Biochemist: The target is a bacterial DUF433 domain-containing protein.

Target sequence: MKEKKFVQEVTLDDELKYEITKTQREGKITCGEATQIAYDLKKPMLKVGQTLDVLGVKIIECQLGLFGYKPQKKIVSPHVDVTPELKKVIEEKATDGELTCIEAWHIADRFSVPKVKVSSVCEALGIKIKSCQLGAF

Starting minibinder: GSEEEDRYFEKVFERMYRDKIEEFARKVKKKKGKISKKEFDREAREFARRFLSPADARYFMRALERLMRRRGLLRED

Modelled complex:
Amino acid sequence: MKEKKFVQEVTLDDELKYEITKTQREGKITCGEATQIAYDLKKPMLKVGQTLDVLGVKIIECQLGLFGYKPQKKIVSPHVDVTPELKKVIEEKATDGELTCIEAWHIADRFSVPKVKVSSVCEALGIKIKSCQLGAF
Amino acid sequence: GSEEEDRYFEKVFERMYRDKIEEFARKVKKKKGKISKKEFDREAREFARRFLSPADARYFMRALERLMRRRGLLRED
């Protein structure tokens, strides 16, 4: 209800609409594909997510492994090697046991590890990831 | 990470991106049947760039290469 009202007030970006329509398949787009569109067109990630909502395009294959998979909807596992340095930075950036999606990506880049490793360490530490950059969660 | 951790994330990426892995393998099989390691490195990297950062693409390419070798889609040089 609340999300749909805000989507109706969003002015459609024709460039985003074109690229999303060209890229989606059967009403679906991966998180990575949507991210690449934002990067290529120099548009905010949230604007891409809002446009996806207006177009009825579902986001799948979350790069953190948190949603959009089959048959397992969530891929992350807490059984990963947790270095002291990575643990420290994740705990330092987390607020009240929560880490944002963008912070998780920045940490992955900083440590040159896959994004799904950061989310897996968060699972092991009981830290929840919030604030999807595309607005999916 | 360690070699054990790299193998672990290789398997994780195989599961996360199975549809993309199958898409690439299918195109290679249909078009040529086999490709060289050199062709694979070039084409798989370009393919992965559409949906992965360079860091994540590394694990995707390892998973994809393993599957393509298992299916006989890579030529031995």

Structural biologist: Every binding outcome here is a prediction drawn from a modelled structure, with nothing measured.

Biochemist: What does E5Q+M16E+Y59R do to the binder?

Structural biologist: It is predicted to weaken binding greatly. Originally, helix 1 pairs E5 with target K117 and nestles M16 among target Q63, Y69, I75 and V116, while Y59 in helix 3 rests on target P114. The variant cannot be placed reliably. Charges on largely nonpolar surfaces may be costly.

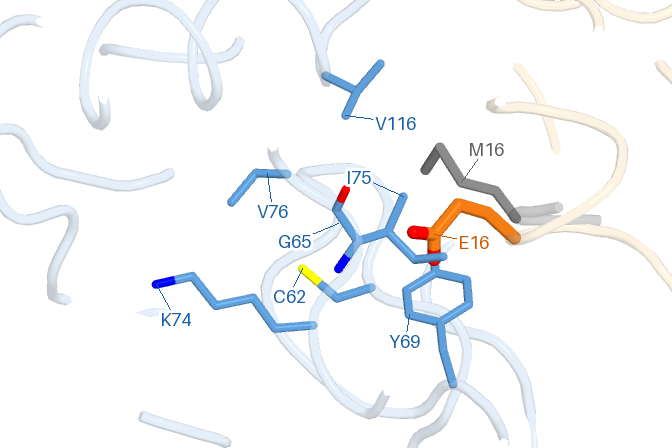
M16E overlaid on the earlier pose near target Y69, I75 and V116, with the old side chain gray, the new orange and target residues blue. These views use one predicted model apiece and draw its polar contacts as dashes; a bond that most other predictions lack is treated as absent in the text.

Biochemist: What about Y8F+D19S, in helix 1?

Structural biologist: This pair is predicted to weaken binding, so the start remains the incumbent. Y8 grazes target S77, H79 and V80, whereas F8 grazes only S77. Serine removes a negative charge beside target E61, which ought to help, so the contacts leave the loss unexplained.

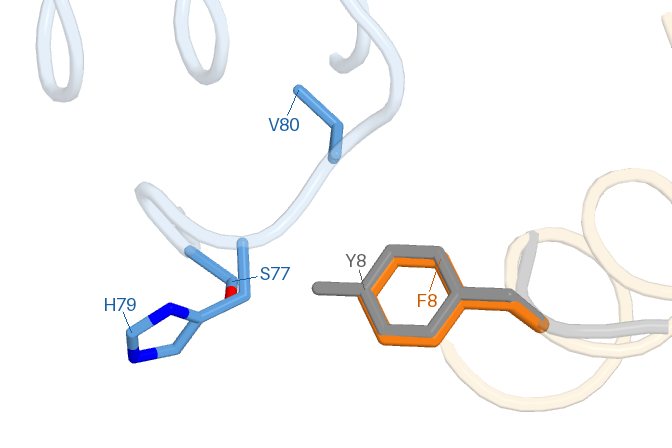
Y8F beside target S77, H79 and V80.

Biochemist: And Y17G+K20Q+F51H?

Structural biologist: Binding is predicted to weaken sharply. In helix 1, Q20 gives up lysine's salt bridge to target E33, and glycine may loosen the backbone. Loop residue 51 trades packing against target G32 and E33 for packing and a hydrogen bond with target Q36.

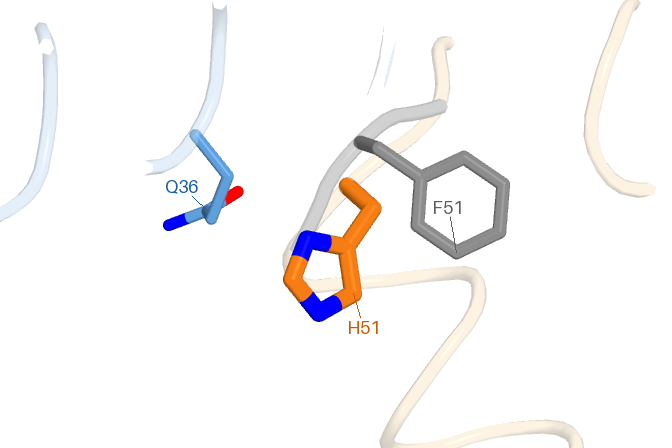
F51H near target Q36, with the old binder overlaid on the new pose.

Biochemist: How does F13L+R58K fare?

Structural biologist: Though conservative, it is predicted to weaken binding greatly. F13 in helix 1 lies against target P114, while R58 in helix 3 only brushes target S112. Aromatic rings stack well on proline, so losing one may matter, but the variant's placement is uncertain.

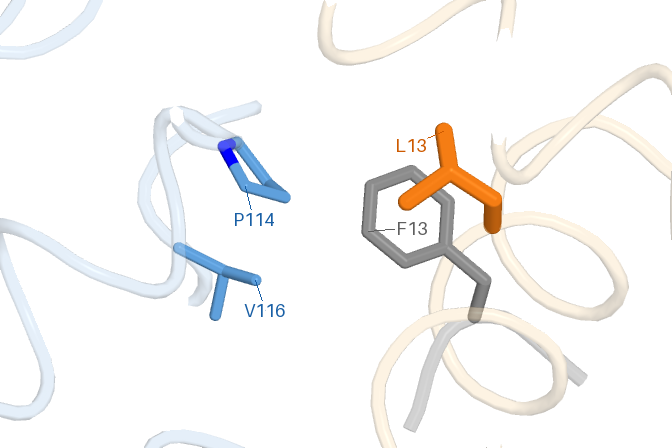
F13L beside target P114 and V116.

Biochemist: What happens with Y8F+D19S+A55V?

Structural biologist: It is predicted to strengthen binding and becomes the incumbent. A55 in helix 3 has no lasting contact, but valine reaches target S112, V113 and P114, and F8 now meets target V80. The other two substitutions lose on their own, so A55V makes the difference here, probably by adding nonpolar contact.

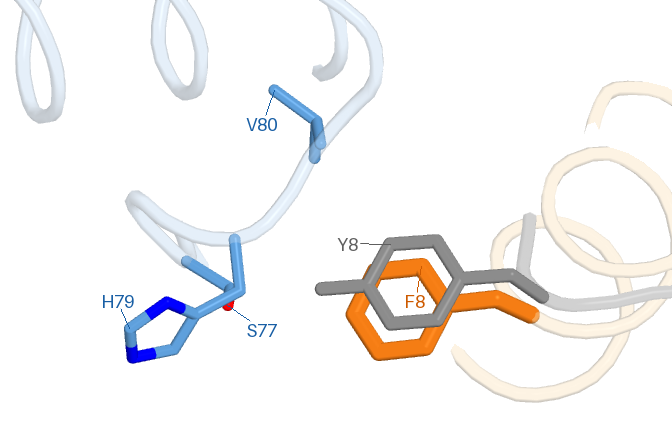
Y8F near target S77, H79 and V80.

Biochemist: From there, what about F9L+K31E+L73I?

Structural biologist: This too is predicted to strengthen binding, and all three carry forward. In helix 1, L9 keeps phenylalanine's contact with target P114 but loses V116 and K117, while binder E5 and F8 engage target H79. Binder positions 31 and 73, in helix 1 and a loop, stay off the interface. The source of the gain is unclear.

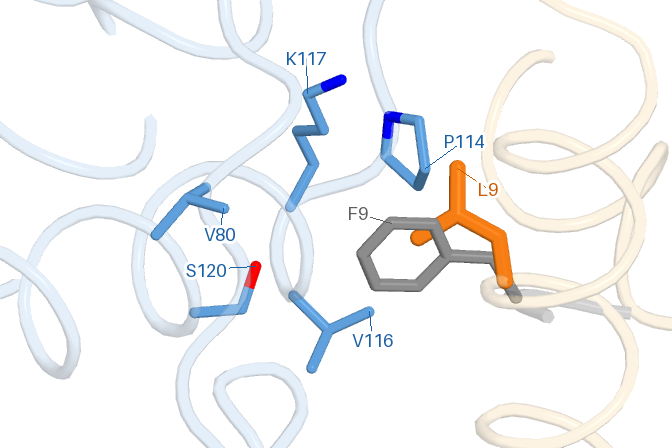
F9L among target V80, P114, V116 and K117.

Biochemist: And F8H+S19V+K20H, all in helix 1?

Structural biologist: Predicted binding weakens greatly. H8 still lies against target H79, and V19, like serine, only skims target E61. The clearest loss is K20's salt bridge to target E33, which the shorter, mostly neutral histidine is probably unable to replace.

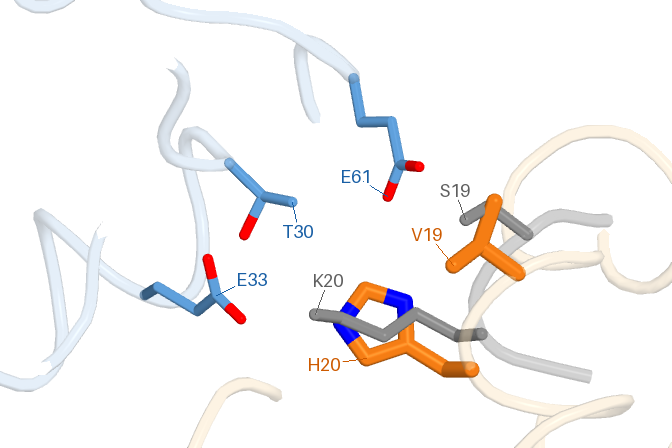
K20H and S19V near target T30, E33 and E61.

Biochemist: What comes of V12L+F13D+R15M, on the same helix?

Structural biologist: The set is predicted to weaken binding severely. Residue 12 shifts from target V116 to I75, which residue 15 still touches. D13 loses phenylalanine's packing against target P114 and V116, a greasy patch that probably offers a carboxylate little.

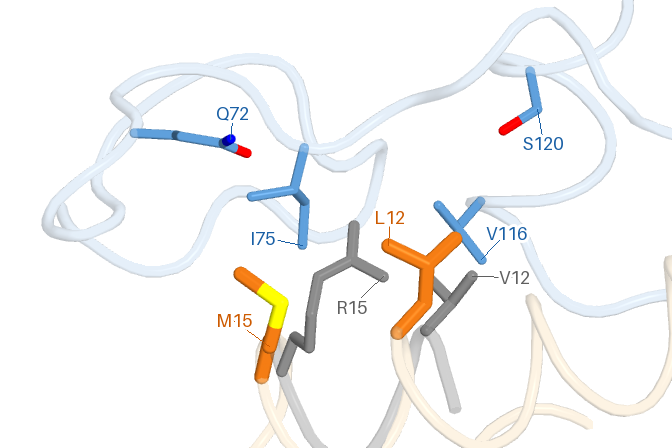
R15M and V12L near target I75 and V116.

Biochemist: How about L9I+R15I+V55A?

Structural biologist: A large weakening is predicted. I9 keeps target P114, residue 15 moves from target I75 to Y69, and binder E5 and F8 leave target H79. Here alanine retains valine's partners, so the loss cannot simply be assigned to position 55.

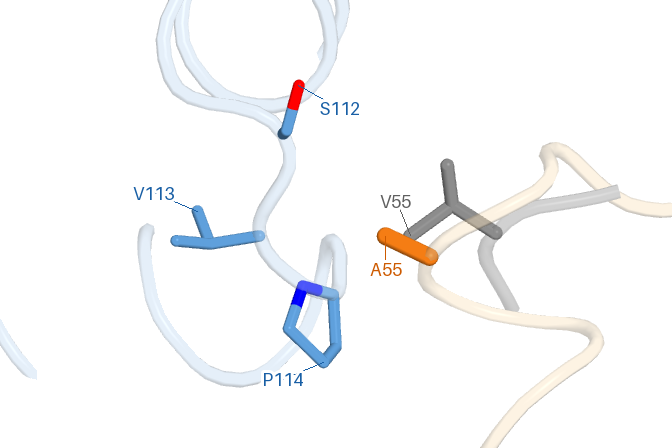
V55A beside target S112, V113 and P114.

Biochemist: What does R15S+S19W do?

Structural biologist: It is predicted to strengthen binding, giving a new incumbent. S15 gives up arginine's contact with target I75. Where S19 hardly reaches the target, W19 spreads across its R25, K28, T30 and I60 and makes a backbone hydrogen bond to its E61. The broad indole plausibly covers the nonpolar parts of those side chains, although neither substitution appears alone.

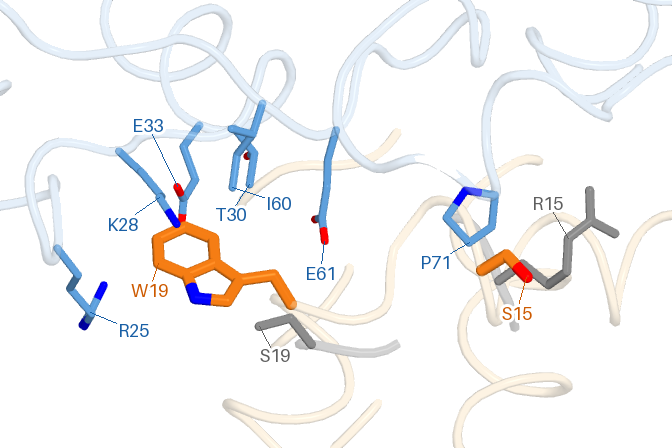
S19W and R15S with target R25, K28, T30, I60, E61 and P71.

Biochemist: And E4S+Y17H+V55F?

Structural biologist: That variant is predicted to weaken binding. Position 4 in helix 1 is peripheral either way. H17 loses most of tyrosine's contact with target E61, and F55 keeps target S112 and V113 but not P114, perhaps because a ring fits less neatly than valine.

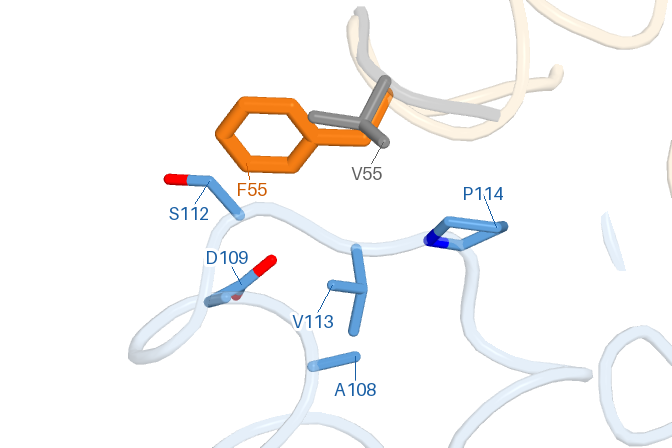
V55F near target S112, V113 and P114.

Biochemist: What about E23N+D56E+Y59K?

Structural biologist: Binding is predicted to weaken greatly. In the incumbent, E23 in helix 1 pairs with target R25, D56 and Y59 in helix 3 lean on target P114, and D56 hydrogen-bonds to the backbone of target K115. Any of these could be disturbed, but the variant has no dependable placement.

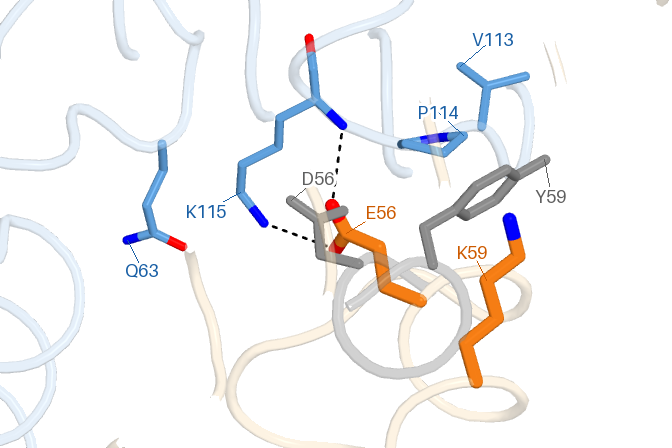
D56E and Y59K near target Q63, P114 and K115.

Biochemist: How does F13A+Y17Q+W19S compare?

Structural biologist: It is predicted to weaken binding by a wide margin. A13 leaves target P114 and V116, Q17 only brushes target E61 and Q63, and S19 loses tryptophan's broad footprint. Serine adds a hydrogen bond to target E61, apparently too little to offset three missing aromatic side chains.

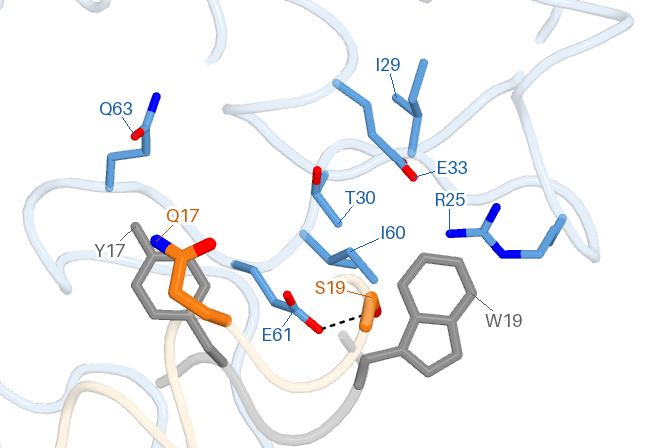
W19S and Y17Q near target R25, T30, I60, E61 and Q63.

Biochemist: And F51K+S53Q, in the loop before helix 3?

Structural biologist: The prediction is much weaker binding. Residue 53 grazes target K115 either way, but K51 loses the packing against target G32 and E33. Glycine leaves the backbone exposed, which may suit a flat ring better than a flexible, charged chain.

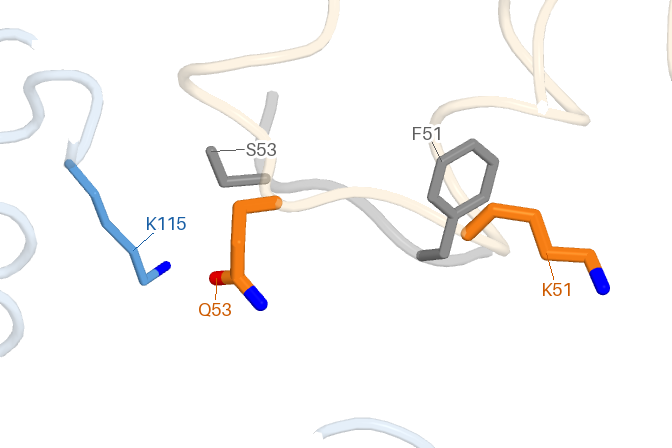
F51K and S53Q with target K115, the old binder overlaid on the new pose.

Biochemist: What follows from S15D+Y17W?

Structural biologist: Together they are predicted to weaken binding greatly. Residue 15 stays marginal, brushing target Y69 instead of P71. Residue 17 moves from target E61 to Q63, and binder D56 loses its packing against target P114. The larger ring may shift how the binder sits.

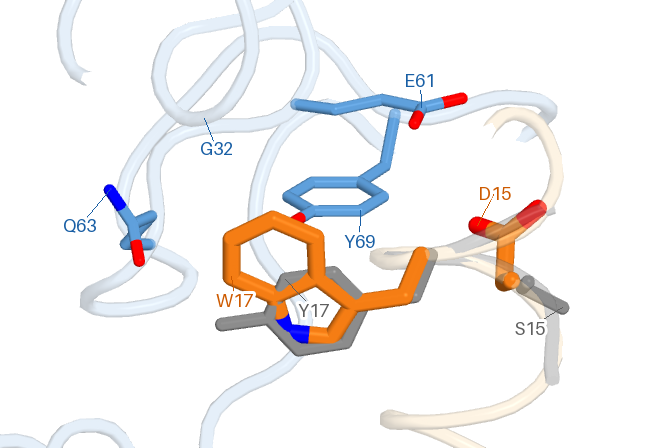
S15D and Y17W near target E61, Q63 and Y69, with the old binder overlaid on the new pose.

Biochemist: What about M16I+L52M?

Structural biologist: Predicted binding weakens. I16 keeps methionine's contacts with target G65 and V116 and adds Y69, while loop residue 52 still just skims target Q63. The contacts don't explain this, though branched isoleucine may fit the helix or the site less comfortably.

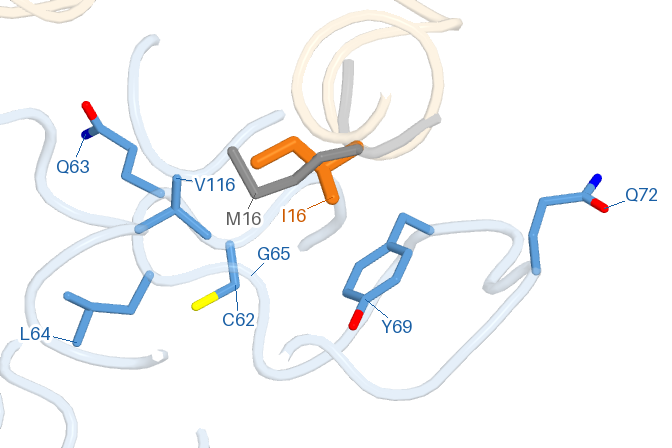
M16I among target G65, Y69 and V116.

Biochemist: And R50A+F51Y+D56E?

Structural biologist: This variant is predicted to weaken binding sharply. Residue 50 in helix 2 remains marginal, Y51 adds contact with target Q36, and E56 adds a salt bridge to target K115. However, binder Y17 and K20 lose their packing against target E61 and T30, respectively, so local gains may come at helix 1's expense.

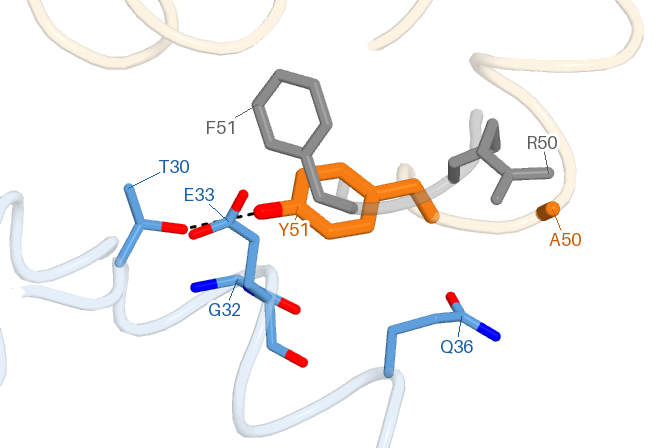
F51Y and R50A near target G32, E33 and Q36.

Biochemist: How does E5R+R18Q do, in helix 1?

Structural biologist: It is predicted to weaken binding. Residue 18 keeps its backbone hydrogen bond to target E61. R5 turns a repulsion with target D81 into a salt bridge, but forfeits glutamate's bridge to target K117, its packing against V80 and its hydrogen bond to the D81 backbone. That network seems worth more than one charge pair.

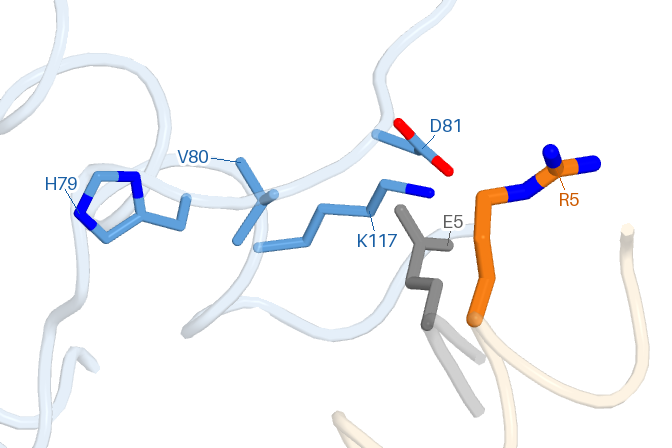
E5R near target V80, D81 and K117.

Biochemist: What about W19D+V55I+I73L?

Structural biologist: Binding is predicted to weaken, and the incumbent stays. I55 keeps valine's partners, and residue 73 remains off the interface. The likeliest cause is D19, which abandons tryptophan's packing and puts a negative charge beside target E61.

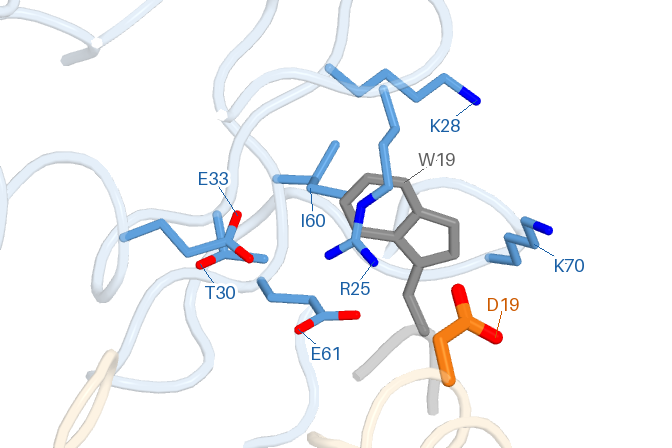
W19D near target R25, K28, T30, I60 and E61.

Biochemist: Which design is best overall?

Structural biologist: The incumbent carrying Y8F+F9L+R15S+D19W+K31E+A55V+L73I, which is predicted to bind far more strongly than the start and has a confidently modelled interface.

Final sequence: GSEEEDRFLEKVFESMYRWKIEEFARKVKKEKGKISKKEFDREAREFARRFLSPVDARYFMRALERLMRRRGILRED

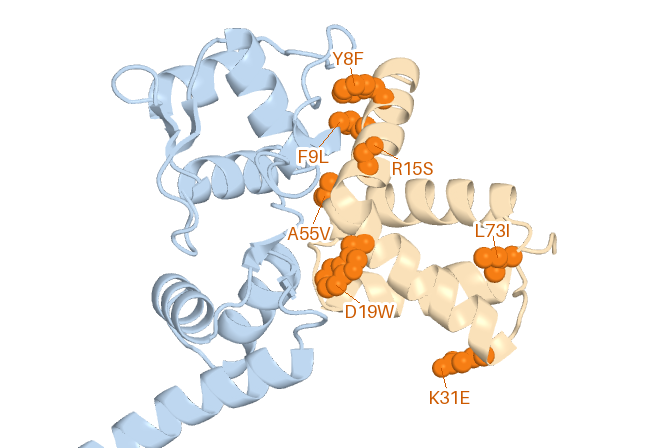
The whole final complex, with the target pale blue, the binder pale orange and side chains that differ from the start as orange spheres.

Biochemist: What does this target want from a binder?

Structural biologist: The predictions favor nonpolar cover over the target's S112 to V116 stretch, supplied by binder V12, aromatic F13 and Y59, flexible M16 and compact V55. They also favor a broad aromatic at binder position 19 across target R25, K28, T30 and I60, tyrosine at 17 against target E61, and phenylalanine at 51 over target G32 and E33.

Around that packing, they favor keeping binder E5, K20 and E23 paired with target K117, E33 and R25, respectively, and binder D56 bonded to the backbone of target K115. They disfavor variants that put charges at binder positions 13, 16, 51 or 59, shrink the aromatics at 13, 17 or 19, or add bulkier rings at 17 or 55. Because the substitutions come in groups, most of these preferences are inferences, with valine at 55 the most directly supported.